# Editing a nanobody against a DUF3781 domain protein

Let's begin with an arginine. It sits in a helix of our target, a DUF3781 domain-containing protein from Bacteroidota, and offers a partner positive charge, hydrogen bond donors and a long flank to lie against.

Here is the target: METFDNEGVKHNWYKLTSSEYEGEKYKSEILDKICYSDLVYGRINKKLNQQLSKDQIEEMIITIIKETDSSGFNKKGKNIYITNNCRNVRLTINSYTNRIITADKLNNEQQTVNNVNMKQAK

And here is our starting nanobody: QVQLQESGGGLVQAGGSLRLSCAASGRTFRIFGMGWFRQAPGKEREFVAAIDLVFDSTKYVDSVKGRFTISRDNSKNTVYLEMNSLKPEDTAVYYCGADERYRTDLDNEDNYNYWGQGTQVTVSS

Predicted complex (target, then binder):
Amino acid sequence: METFDNEGVKHNWYKLTSSEYEGEKYKSEILDKICYSDLVYGRINKKLNQQLSKDQIEEMIITIIKETDSSGFNKKGKNIYITNNCRNVRLTINSYTNRIITADKLNNEQQTVNNVNMKQAK
Amino acid sequence: QVQLQESGGGLVQAGGSLRLSCAASGRTFRIFGMGWFRQAPGKEREFVAAIDLVFDSTKYVDSVKGRFTISRDNSKNTVYLEMNSLKPEDTAVYYCGADERYRTDLDNEDNYNYWGQGTQVTVSS
Repeated sequence: METFDNEGVKHNWYKLTSSEYEGEKYKSEILDKICYSDLVYGRINKKLNQQLSKDQIEEMIITIIKETDSSGFNKKGKNIYITNNCRNVRLTINSYTNRIITADKLNNEQQTVNNVNMKQAK
Repeated sequence: QVQLQESGGGLVQAGGSLRLSCAASGRTFRIFGMGWFRQAPGKEREFVAAIDLVFDSTKYVDSVKGRFTISRDNSKNTVYLEMNSLKPEDTAVYYCGADERYRTDLDNEDNYNYWGQGTQVTVSS
């Protein structure tokens, strides 16, 4: 068992924080390469019920990405979802092209327990 | 251009309440956020509260958490600061600011493009 007690040691050596590591890689690449189609500005304004300029939208999107912790970056299929609970927003980005697809306000019903106290009553 | 007008200041006894209003006019559809700052005599201006007008997230300085509430009226270009359980250390001129650029630092006064003239809040013991 002396050399084969390596299972415990090997399990410890194989503990990877792959989700955190991949989140940082996604964040860095997206901040470097994010791009915007002409149609996305209208879509984002419509989703958010806003009339922001292109420059305002780009600044807003970059700011949200920068302040979102790496754990909020989740790849699902061909898209990366960037969830920022403090800002009540999720961004959807194509992982191959780094094109922003949309931005959505979060729904409290899907994030009940730990996030309810971060929202303010209106 | 955006113009900001504060109102609702005054004299109140400790433990009392006041509600400040900041009415925005002009090109208000370009505003990402609004915030309240205050300046006591002989002190630097300090952050009090801010609201993100796109997502409705809020931020408060620790000394006012649980006592002050920032909110807005969707049908009017007005932001409110409801101040409860007021203390003498809350005495200050309260300024409303507006930010045309979405930034992480809602508590950084240098990011605010427009300012009101201020309203005096005095809390007597």

Numbering runs sequentially along each chain, not by an antibody convention. Every structure and outcome here is computed, and none is measured.

Our arginine is target R87. The binder's D52 forms a salt bridge with it, while binder Y102 and the backbone of R103 supply hydrogen bonds. Nearby, target L48, M60, I64 and V89 form a nonpolar patch. We compare each mutant with the running best, which for now is the starting design. Edits are always to the binder.

## F55→I

The F55→I substitution sharply reduces predicted affinity for the target. F55, in CDR2, rests against that nonpolar patch and against target R87, N88 and K105. With isoleucine, the binder cannot be placed reliably. Isoleucine is hydrophobic too, so we can infer that greasiness alone does not replace a broad, flat ring.

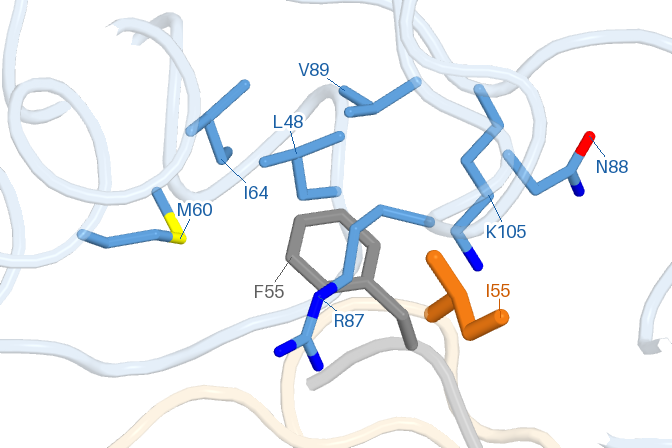
F55→I, with the old side chain gray, the new one orange, and target residues including L48, M60 and I64 blue. Throughout, dashed lines are the polar contacts of just the one model drawn; the text goes by what most predictions agree on, which may be fewer bonds.

## F55→T

In our computational screen, F55→T is predicted to weaken binding greatly. No dependable binding mode emerges. Threonine is short and carries a hydroxyl, probably a poor fit for the nonpolar surface the ring covers.

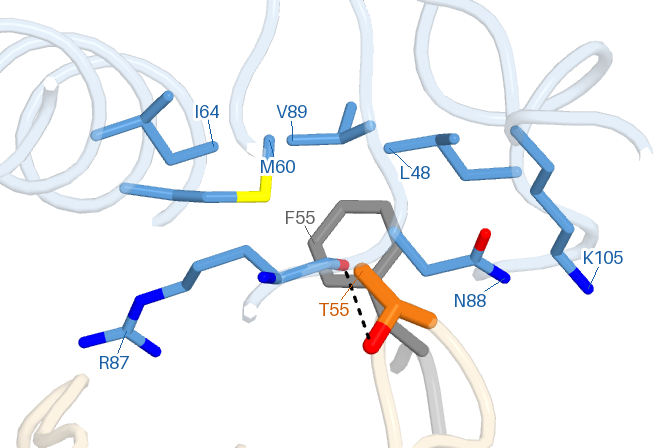
F55→T beside target L48, M60, I64 and V89.

## F55→G

Of the running best and the F55→G mutant, the better predicted binder is the running best, by far. Glycine leaves no side chain to meet the patch, and the binder's placement becomes uncertain. Extra loop flexibility may add to the cost.

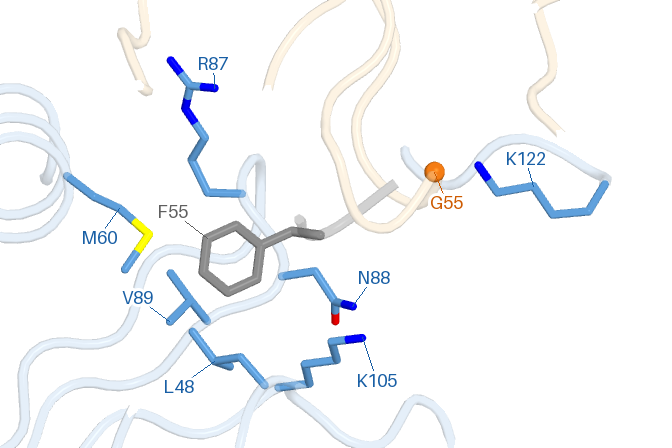
F55→G laid onto the earlier pose, near target L48, M60 and V89.

## L53→I

The L53→I substitution is roughly neutral for predicted affinity. Both isomers only graze target Q50 from CDR2. The pose moves, but there seems little contact here to gain or lose, and we keep leucine.

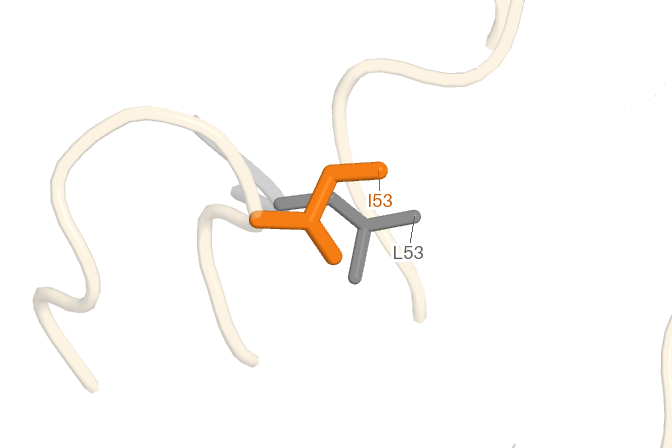
L53→I, with no target residue close enough to draw.

## F29→R, V54→Q, R103→H and T104→H

Together, F29→R, V54→Q, R103→H and T104→H are predicted to weaken binding. Beforehand, F29 in CDR1 skims target Q51 and L52, while V54 in CDR2 leans on target Q50 and makes a backbone hydrogen bond to K105. In CDR3, R103 bonds through its backbone to target R87, and T104 meets target E67. The mutant has no convincing pose, and we cannot single out a culprit.

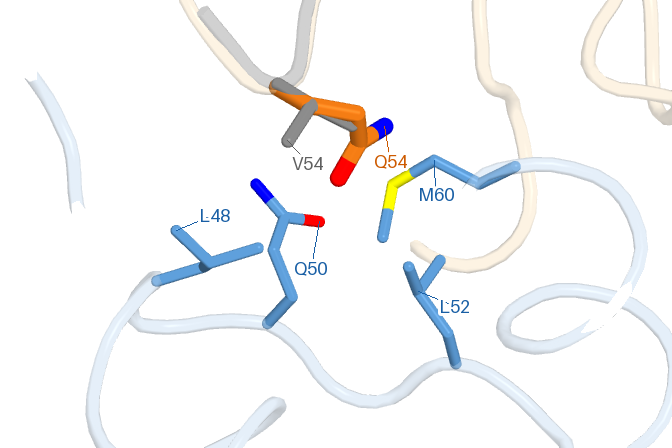
V54→Q laid onto the earlier pose, near target L48, Q50, L52 and M60.

## L53→Y

Between the running best and the L53→Y mutant, the prediction favors the running best. Leucine hardly reaches target Q50, yet with tyrosine the complex becomes uncertain. That slight contact does not explain the loss. Since isoleucine is tolerated, perhaps the larger ring disturbs the loop.

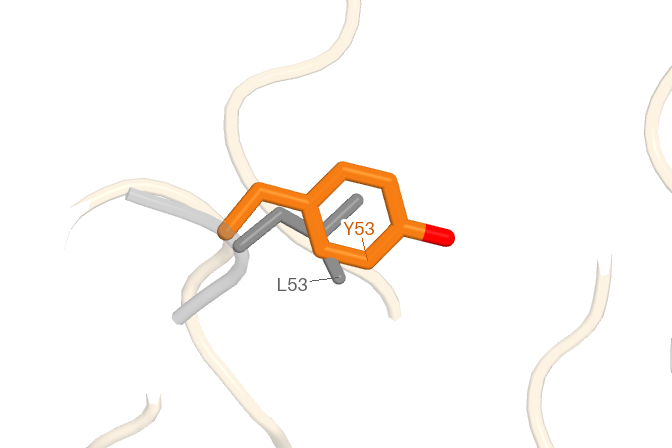
L53→Y laid onto the earlier pose, with no target residue close enough to draw.

## F32→N

The F32→N substitution greatly reduces modelled affinity. F32, in CDR1, lies against target L52, Q56 and M60, and with asparagine no reliable pose remains. A small, polar amide is presumably poor company for leucine and methionine.

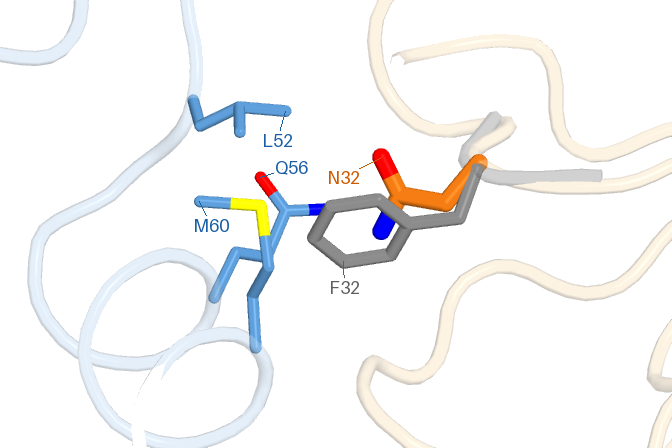
F32→N laid onto the earlier pose, beside target L52, Q56 and M60.

## Y102→D

In our screen, Y102→D is predicted to weaken binding severely. This CDR3 tyrosine presses against target M60, T63 and R87, hydrogen bonds to R87, and bonds through its backbone to E59. The mutant cannot be placed with confidence. Aspartate might seem a natural partner for the arginine, but it gives up the ring's packing and may be repelled by target E59.

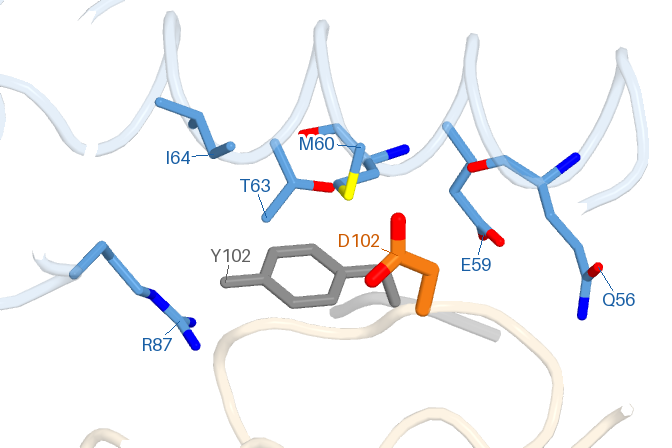
Y102→D laid onto the earlier pose, near target E59, M60, T63 and R87.

## Y102→W

Of the running best and the Y102→W mutant, the better predicted binder is the mutant. Tryptophan keeps target M60 and T63 and reaches I64, while giving up tyrosine's contacts with E59 and R87. The pose adjusts: binder T104 now meets target R87, D52 loses its salt bridge, and F32 leaves target Q56 and M60. Wider coverage of the nonpolar helix face plausibly outweighs those losses. We carry W102 forward.

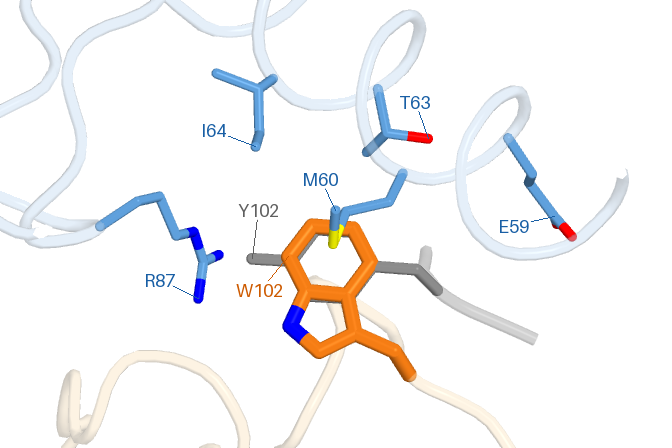
Y102→W beside target E59, M60, T63, I64 and R87.

## F32→I, L53→M, D56→S and S57→N

The combination of F32→I, L53→M, D56→S and S57→N reduces predicted affinity. I32 still touches target L52. In CDR2, M53 gains a backbone hydrogen bond to target Q50, S56 loses a faint contact with target K105, and N57 stays against target R87 while bonding to the backbone of C86.

Other contacts appear too, but binder F55 loses its backbone bond to target N88, and W102 leaves target I64. New hydrogen bonds, then, do not guarantee a better design, though we cannot say which edit is costly.

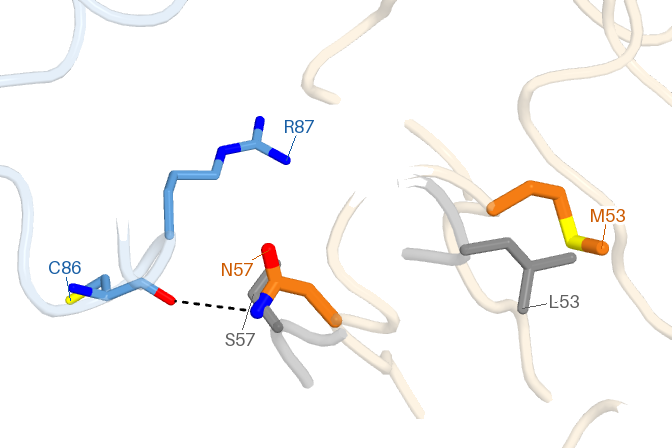
S57→N and L53→M, with target C86 and R87.

## F55→A

F55→A is predicted to weaken binding greatly. In the running best, F55 covers target L48, M60, I64 and V89 and bonds through its backbone to N88. Alanine yields no trustworthy pose, probably because a methyl group cannot span that patch.

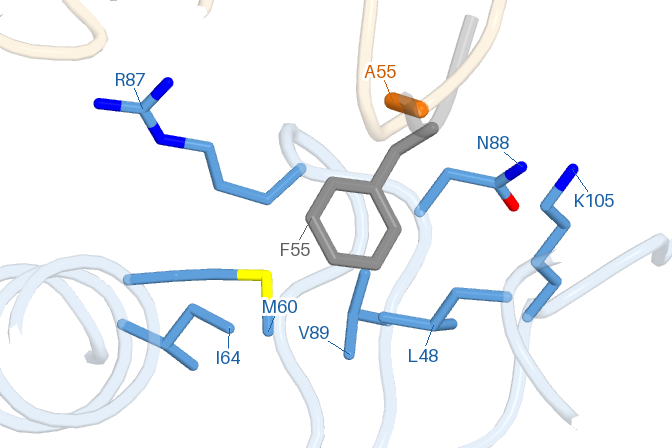
F55→A beside target L48, M60, I64 and V89.

## S57→D

Between the running best and the S57→D mutant, the running best is by far the better predicted binder. S57 sits against target R87, so a negative charge looks attractive, yet the binder's placement becomes uncertain. Perhaps the carboxylate is crowded, or sheds water without reaching a good salt bridge geometry. Binder D52 and D56 may also repel it.

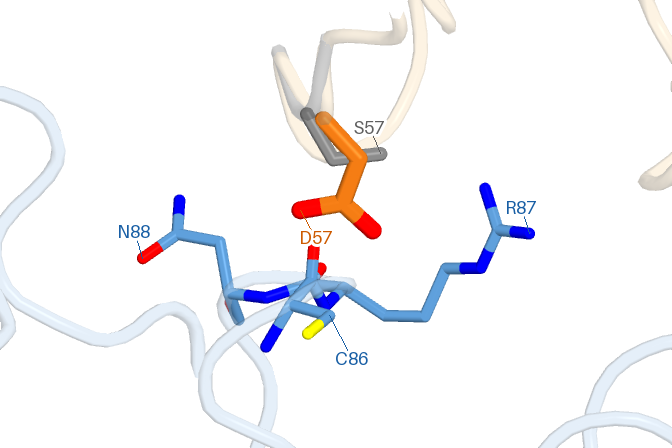
S57→D laid onto the earlier pose, near target C86, R87 and N88.

## F55→T alongside W102

The F55→T substitution, now made with W102 present, sharply reduces predicted affinity. Once more, replacing the ring that covers the nonpolar patch leaves no dependable pose. Tryptophan also touches target M60 and I64, but apparently cannot compensate.

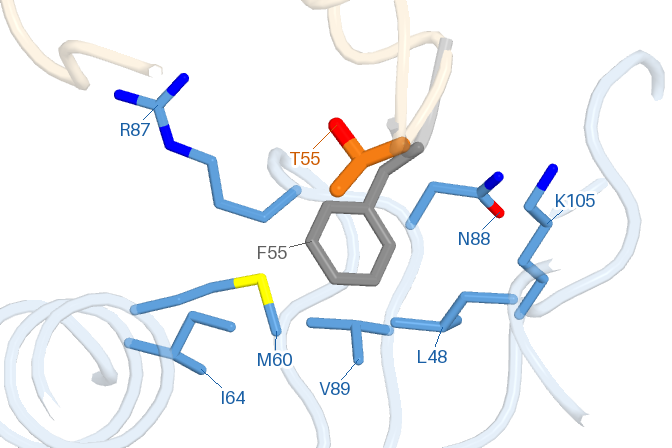
F55→T laid onto the earlier pose, near target L48, M60, I64 and V89.

## S57→A

In our screen, S57→A is predicted to strengthen binding greatly. Alanine lies against target R87, as serine does. Elsewhere, binder L53 gains a backbone hydrogen bond to target Q50, V54 loses its bond to target K105, and T104 leaves target T63.

These changes do not readily explain so large a gain. One reading, consistent with the aspartate and asparagine mutants, is that this spot beside the arginine suits something small and nonpolar. A57 joins W102 in the running best.

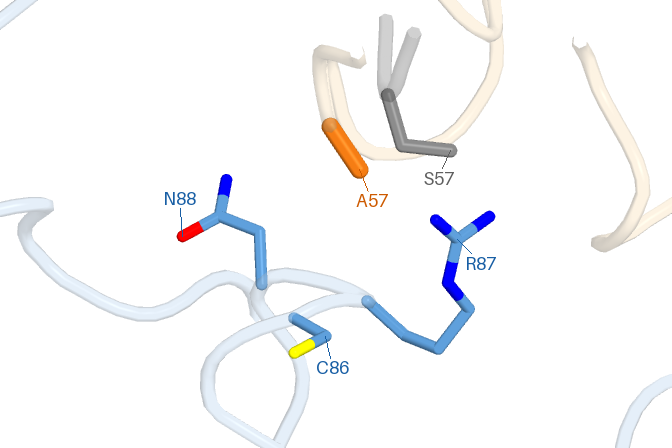
S57→A beside target C86, R87 and N88.

## V54→Y, W102→Y, T104→M and L106→Y

Of the running best and the mutant carrying V54→Y, W102→Y, T104→M and L106→Y, the prediction strongly favors the running best. There, V54 touches target L48 and Q50, and W102 covers the helix face. T104 hydrogen bonds to target E67 and meets R87, which L106, also in CDR3, just brushes. The mutant has no reliable pose. Three positions grow, so crowding is plausible, but no edit is isolated.

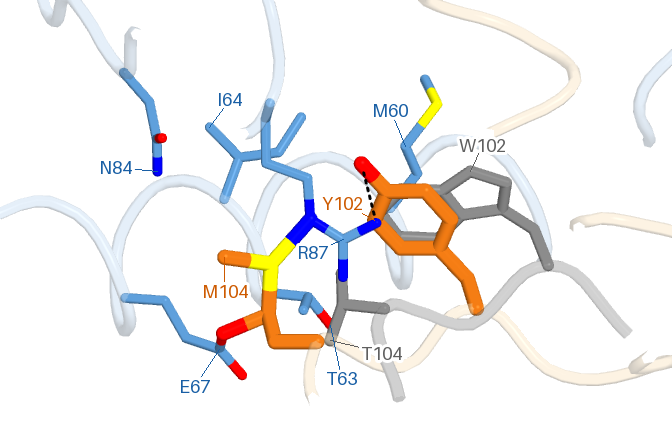
W102→Y and T104→M near target M60, T63, E67 and R87.

## F29→I, R30→K, W102→Y and T104→F

The combination of F29→I, R30→K, W102→Y and T104→F enhances predicted affinity. In CDR1, position 29 has no lasting contact either way. K30 hydrogen bonds to target Q50 and touches L52, whereas R30 in the running best holds nothing steadily.

Y102 keeps tryptophan's contacts with target M60, T63 and I64, adding packing and a hydrogen bond with R87. F104 gives up threonine's hydrogen bond to target E67 but spreads across T63, E67, N84 and R87, with its backbone bonding to R87. As the pose shifts, binder D52 regains its salt bridge and F32 returns to target Q56.

Tyrosine loses to tryptophan as a single edit, so its value may depend on its neighbors, or the other edits may outweigh its cost. We carry all four forward together.

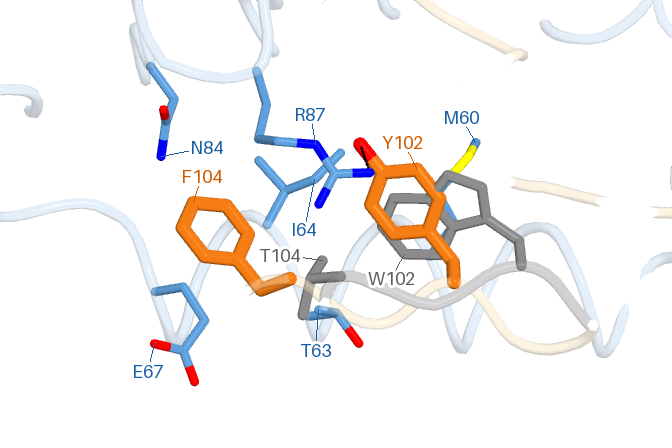
T104→F and W102→Y near target M60, T63, E67, N84 and R87.

## R103→L

R103→L is predicted to weaken binding. Either residue bonds through its backbone to target R87, so direct contacts do not explain the loss. The pose does move, and arginine may help shape CDR3 or complement the acidic residues of the target helix. We keep R103.

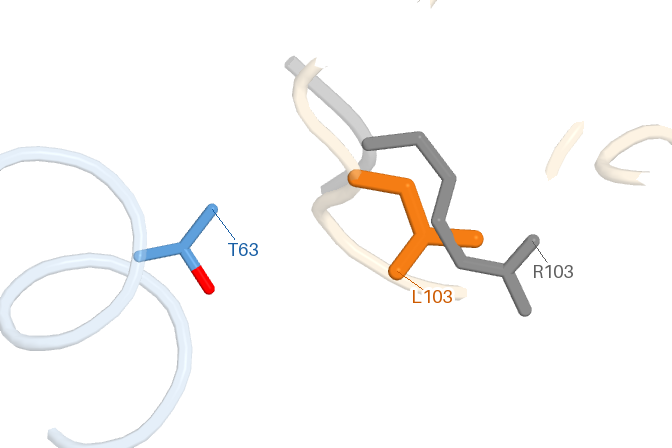
R103→L beside target T63.

## What this target wants

Our overall best carries F29→I, R30→K, S57→A and T104→F, with position 102 back at tyrosine. It is predicted to bind far better than the start, with a confidently modelled interface.

Here is its sequence: QVQLQESGGGLVQAGGSLRLSCAASGRTIKIFGMGWFRQAPGKEREFVAAIDLVFDATKYVDSVKGRFTISRDNSKNTVYLEMNSLKPEDTAVYYCGADERYRFDLDNEDNYNYWGQGTQVTVSS

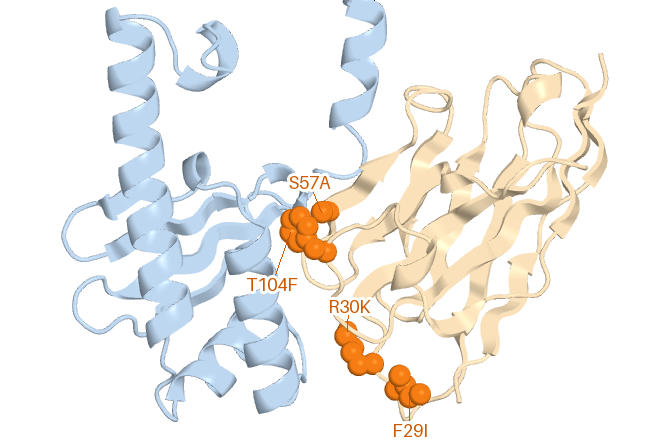
The final complex, with the target pale blue, the binder pale orange, and side chains that differ from the start as orange spheres.

The predictions favor aromatic rings on the target's nonpolar surface. That means phenylalanine at binder position 55, over target L48, M60, I64 and V89, and tyrosine or tryptophan at 102, along the helix bearing target M60 and T63. At binder position 32, beside target L52, they much prefer phenylalanine to asparagine.

Around our arginine, target R87, the favored design combines a salt bridge from D52, hydrogen bonds from CDR3, and packing from A57, Y102 and F104. Alanine at 57 is the largest isolated gain, while F104 and K30 are supported only as part of a group.

The predictions argue against smaller, nonaromatic residues at 55, aspartate at 57 or 102, tyrosine at 53 and leucine at 103. With the arginine's charge already offered a partner in D52, they favor close packing around it over another acid.